# A helical minibinder for an Hsp20 family protein

Our target is a bacterial Hsp20/alpha crystallin family protein: MFSRFDPFRELERSAGRAWAPYGRPAVPLDAVRRGDEVIMAFDLPGNDHDQIDVTVEKNVLTLTANRPSFFADDDEVLARERRRGEVKRQIVLSDELDGDAARAEYADGVLVVRVPLAERAKPHRVAIVVGEPSAEDAGASSN

Our starting binder is a 92-residue miniprotein: HLTLKEKIKEVKWEIITEIILLSVLIEKLIFAAEDALEDIEEKKKNKGGSDDEIKEIIDDFLKFKKAVLKVIEKHYKELIKLIKELKELEAQ

Every structure and outcome we discuss is computed, and none is measured.

The site has two parts. Binder helix 1 lies along target strands and loops, including R33 to V38 and R89 to L97. Together with helix 2, it also meets the target's N-terminal helical region and the loop around Y22. Each step edits the current lead, our best design so far, and is compared with it.

## The strands and the N-terminal region

We begin with W13N and K74H. Binder W13, in helix 1, rests against target R33, D36, E37, V38 and L117, while K74, in helix 2, forms a salt bridge with target E10. With these edits, the complex is predicted to form far less readily. The model cannot place the binder reliably. Losing tryptophan's broad surface is a plausible cause, though the paired edits prevent a firm attribution.

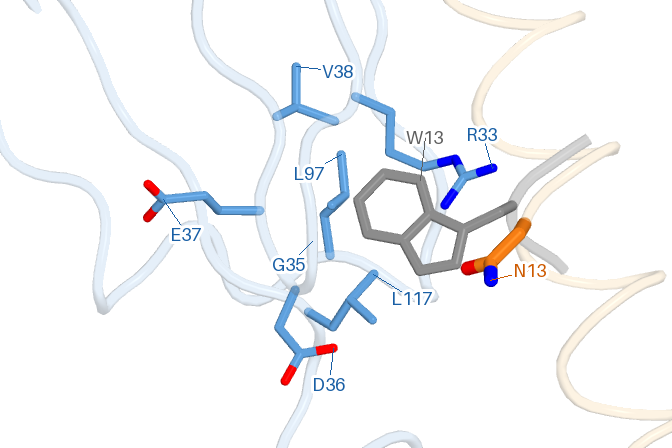
W13N beside target R33, D36, E37, V38 and L117, with the old side chain gray, the new one orange and target residues blue. Throughout, dashed lines are the polar contacts of just the one model drawn; the text counts only contacts that most of the models share.

Next comes S23W. This helix 1 serine hydrogen bonds to the backbone of target Q90 and V92 and sits against I91 and V92. The predicted binding outlook is strongly negative. Tryptophan keeps the Q90 bond but loses the one to V92, and binder E27 loses its hold on Q90. The ring probably crowds the strand.

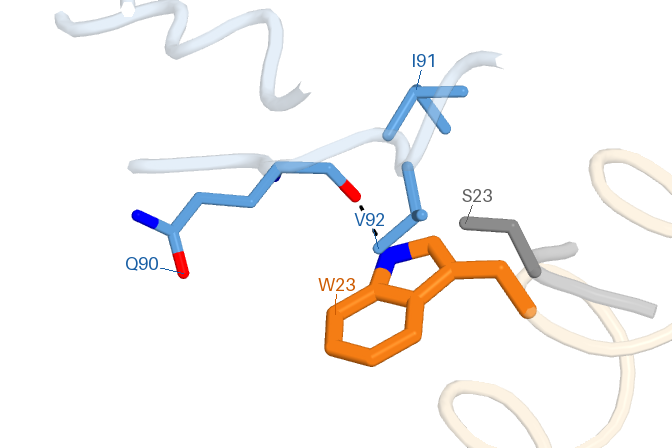
S23W beside target Q90, I91 and V92.

Now take K74W alone, replacing the lysine paired with target E10. In this variant, the modelled interaction is preserved. Tryptophan gives up the salt bridge and leans on target R4. That bridge seems replaceable, which points suspicion toward W13N in our first step.

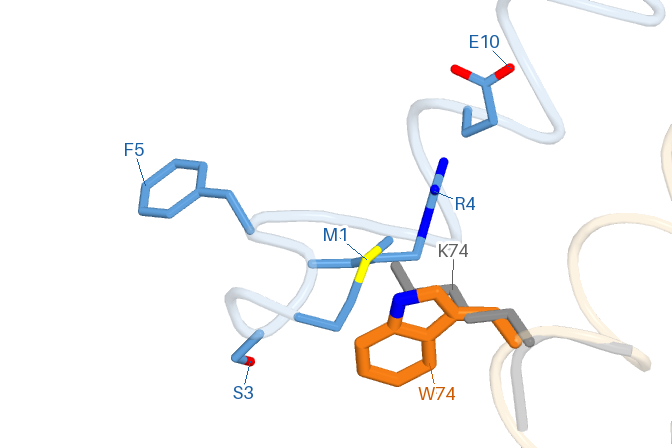
K74W with target R4, F5 and E10.

## Around the Y22 loop

A32I enlarges a helix 1 alanine that touches target Y22. Against the current lead, it is predicted to be equivalent. Isoleucine keeps that contact, and binder D35 and D39 gain hydrogen bonds to the loop, while other contacts disappear, including binder E56's salt bridge with target R17. The gains and losses may cancel.

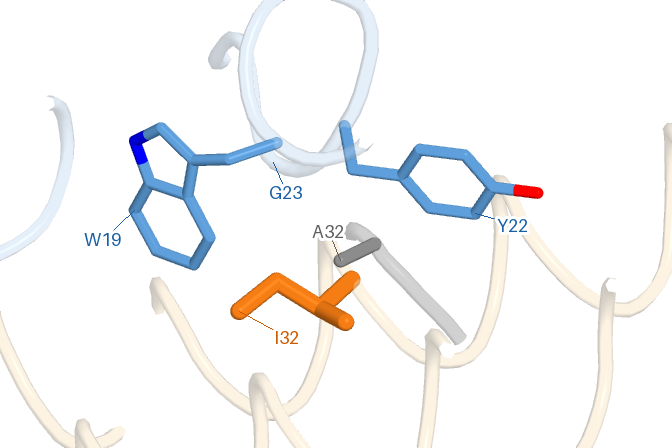
A32I with target W19, Y22 and G23.

Our next step combines A32R, at that same Y22 contact, with E56K, at the helix 2 partner of target R17. Here the complex is expected to form less readily. Arginine still reaches Y22, but lysine finds no lasting partner, and binder F31 and F64 lose loop contacts. Added positive charge near R17 may be unwelcome, although we cannot separate the edits.

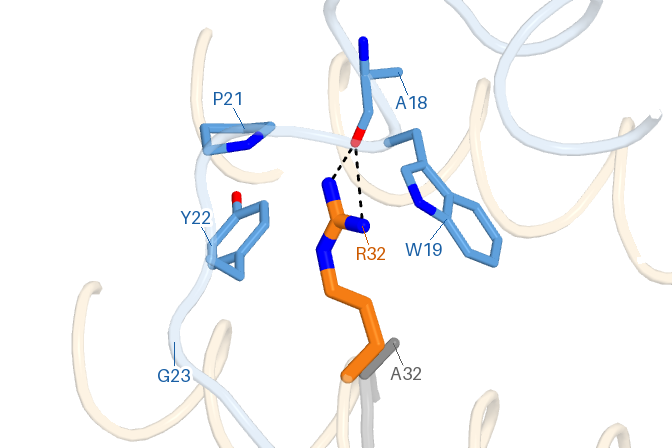
A32R with target W19, Y22 and G23.

Consider K28M. This helix 1 lysine lies against target L11, W19 and G23 and hydrogen bonds to the G23 backbone. The computed outlook is neutral. Methionine lets go of G23 but touches F8, L11 and W19, so nonpolar contact may compensate for the missing bond.

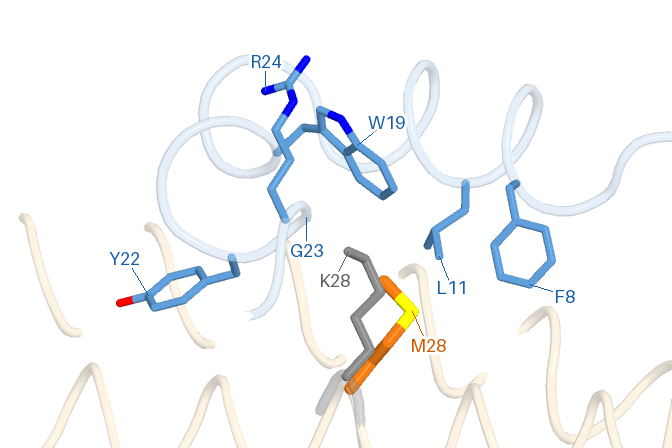
K28M with target F8, L11, W19 and G23.

## Across both binder helices

We now pair I20T with K63N. Binder I20, in helix 1, contacts target V38; K63, in helix 2, touches target A15 and hydrogen bonds to its backbone. In this variant, the predicted interaction is weakened. Threonine only grazes V92, and asparagine makes no persistent contact. Both shorter side chains seem to fall short of their partners, and either could be responsible.

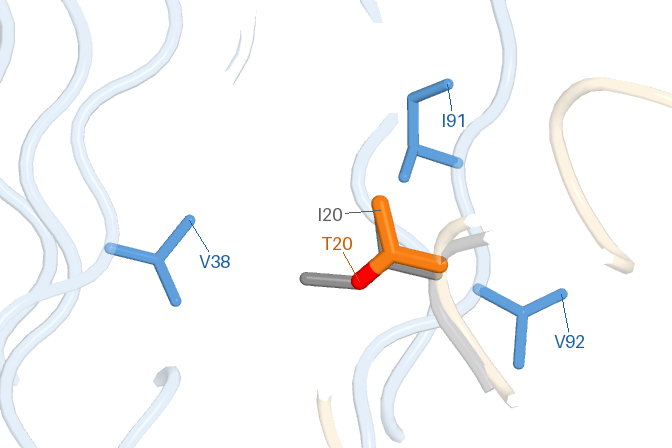
I20T with target V38, I91 and V92.

Next are K28W and D60L. Binder K28 spans target L11, W19 and G23, while D60, in helix 2, pairs with R17 and touches Y22. Modelled binding matches the current lead. Tryptophan retains lysine's contacts and adds F8, and leucine meets A18, W19 and Y22. The added nonpolar contact perhaps offsets the loss of the salt bridges to R17.

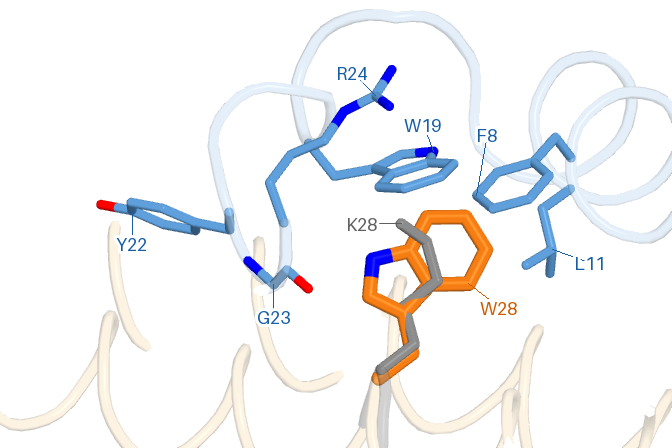
K28W with target F8, L11, W19 and G23.

A36E changes a helix 1 residue that only brushes target Y22. Upon this edit, the complex is predicted to form about as readily. Glutamate remains just as peripheral, which likely explains the tolerance. Notice that binder S23 loses its bond to Q90 without an evident penalty.

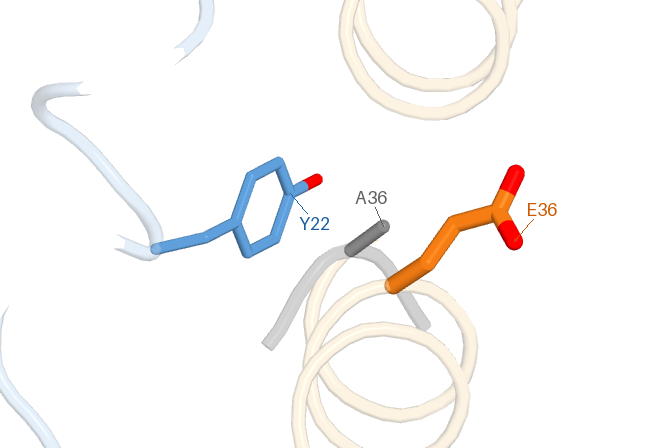
A36E near target Y22.

Then come E14L and V71R. Binder E14, in helix 1, scarcely reaches target F2, whereas V71, in helix 2, nestles against E10 and L11. The predicted outlook is negative. Leucine has no regular partner, and arginine merely skims E10, L11 and S14. A compact nonpolar group may fit better here than a long charged one, but E14L could also contribute.

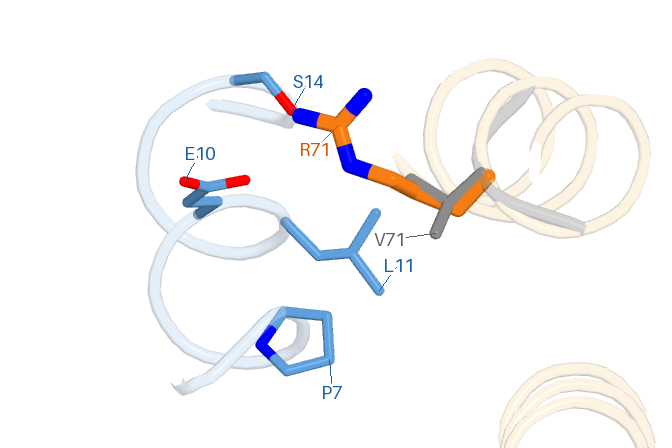
V71R with target E10, L11 and S14.

## The middle of helix 1

We return to the serine bonded to the target's Q90 and V92 backbone, this time with S23V. In this variant, the modelled interaction is greatly weakened. Valine still touches I91 and V92 but has no hydroxyl, and both bonds vanish. Valine and tryptophan each forfeit the V92 bond, suggesting that this bond matters, along with serine's small size.

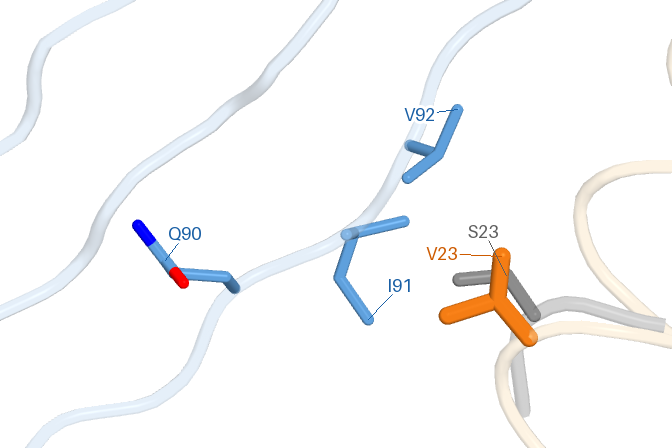
S23V beside target Q90, I91 and V92.

Next door, V24L lengthens a binder side chain that touches target F8. Compared with the current lead, predicted binding is better. Leucine keeps the F8 contact, and binder D35 gains a hydrogen bond to the G23 backbone, though L21 loses touch with F8. Leucine may fill the space better, and it generally suits a helix more than valine does; the contacts alone do not settle the reason. We carry V24L forward.

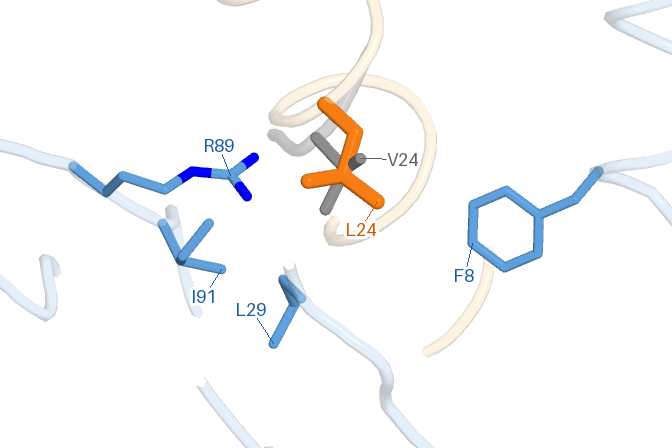
V24L with target F8, L29, R89 and I91.

On that background we try I19T and K28R. Binder I19 contacts target V92 and S94, and K28 now lies against G23 alone. With this pair, the complex is predicted to form more readily. Threonine keeps isoleucine's partners. Arginine touches W19 and G23 and hydrogen bonds to the Y22 and G23 backbone, despite the nearby positive charge of target R24. Its guanidinium group may secure the loop, but neither edit is tested alone. Both join the current lead.

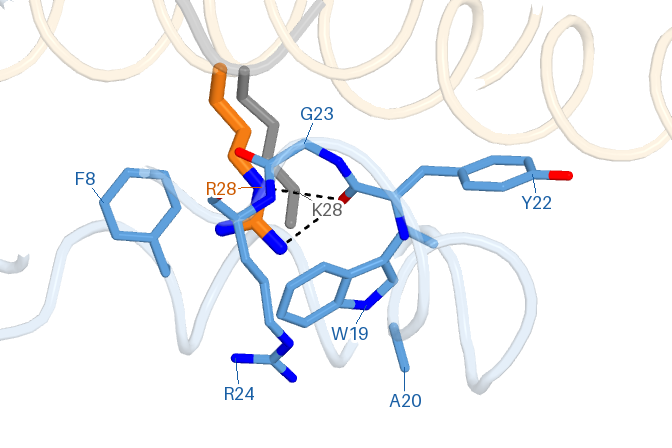
K28R with target W19, Y22, G23 and R24.

## Along helix 2

Now consider I57V and E90Q. In the current lead, binder I57 makes only glancing contact with target Y22, and E90 has no consistent target partner. The computed binding outlook is neutral. Valine still grazes Y22 and glutamine stays uninvolved, as we might expect for conservative changes outside the main interface.

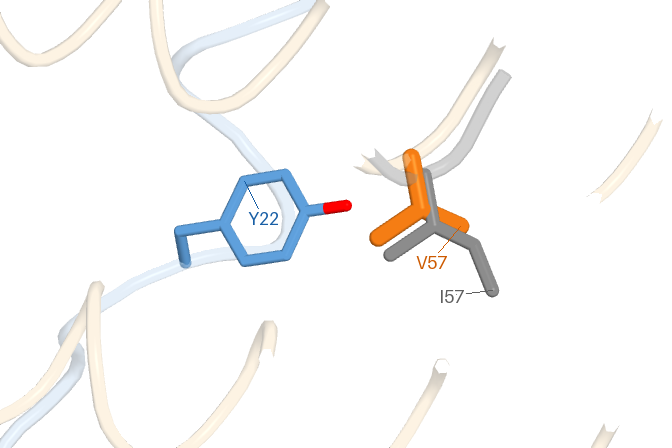
I57V near target Y22.

V68T puts a hydroxyl on a binder side chain that contacts target L11. In this variant, the interaction is predicted to be preserved. Threonine still meets L11, probably because it shares valine's shape, although binder R28 loses contact with W19.

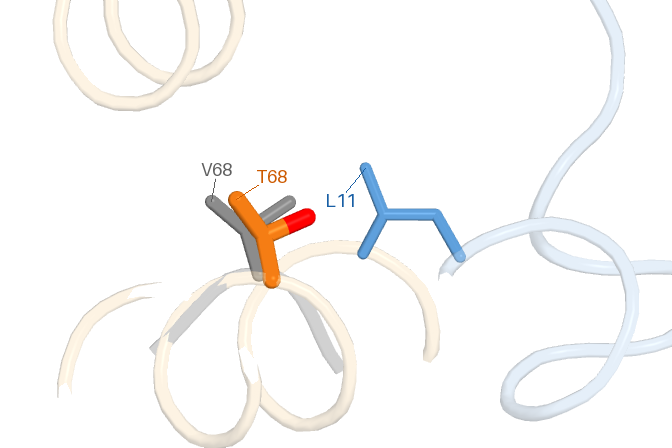
V68T beside target L11.

F64I replaces a binder ring resting against target W19. Relative to the current lead, modelled binding is equivalent. Isoleucine touches both W19 and Y22, suggesting that nonpolar bulk suffices here without an aromatic ring.

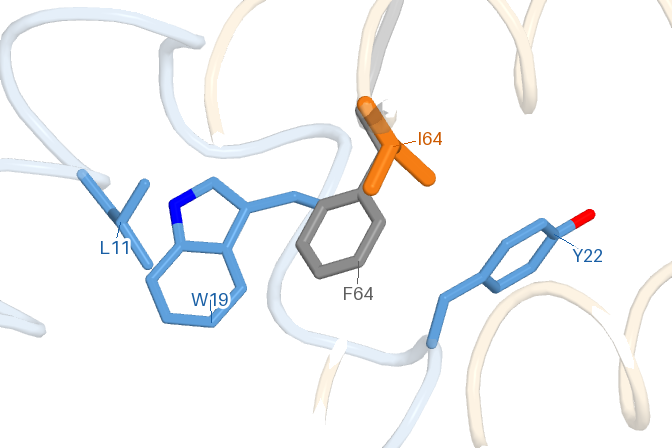
F64I with target L11, W19 and Y22.

## What this target wants

The best design overall carries I19T, V24L and K28R. It is predicted to bind better than the starting design, with a confidently modelled interface: HLTLKEKIKEVKWEIITETILLSLLIERLIFAAEDALEDIEEKKKNKGGSDDEIKEIIDDFLKFKKAVLKVIEKHYKELIKLIKELKELEAQ

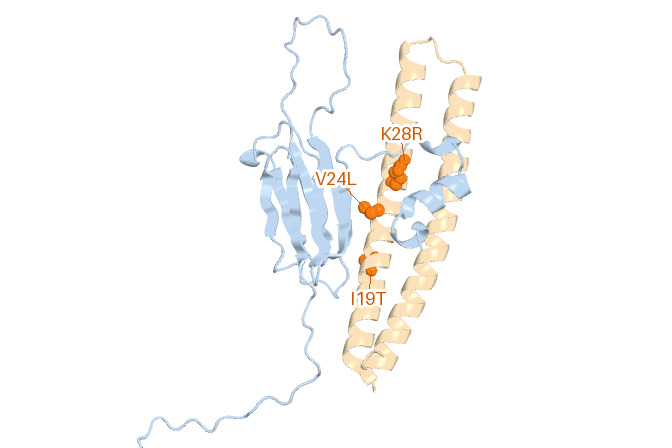
The final complex, with the target pale blue, the binder pale orange and side chains that differ from the start shown as orange spheres.

Along the target's strands, the predictions favor a small hydrogen-bonding serine at binder position 23, facing the V92 backbone. Avoid valine or tryptophan there. They also support keeping the broad ring of W13 across target R33 to V38 and L117, and nonpolar I20 against V38, though that evidence comes from paired edits.

Toward the N-terminal region, they favor leucine at binder position 24 against target F8, and arginine at 28 reaching the Y22 and G23 backbone, together with threonine at 19 beside V92 and S94. Binder helix 2 covers target L11 and W19 with more latitude, accepting threonine at 68 and isoleucine at 64.

Adding nonpolar bulk at binder positions 28, 32, 60 or 74 brings no predicted gain. Be cautious about new positive charges at 32, 56 and 71, each of which appears in a pair predicted to weaken binding.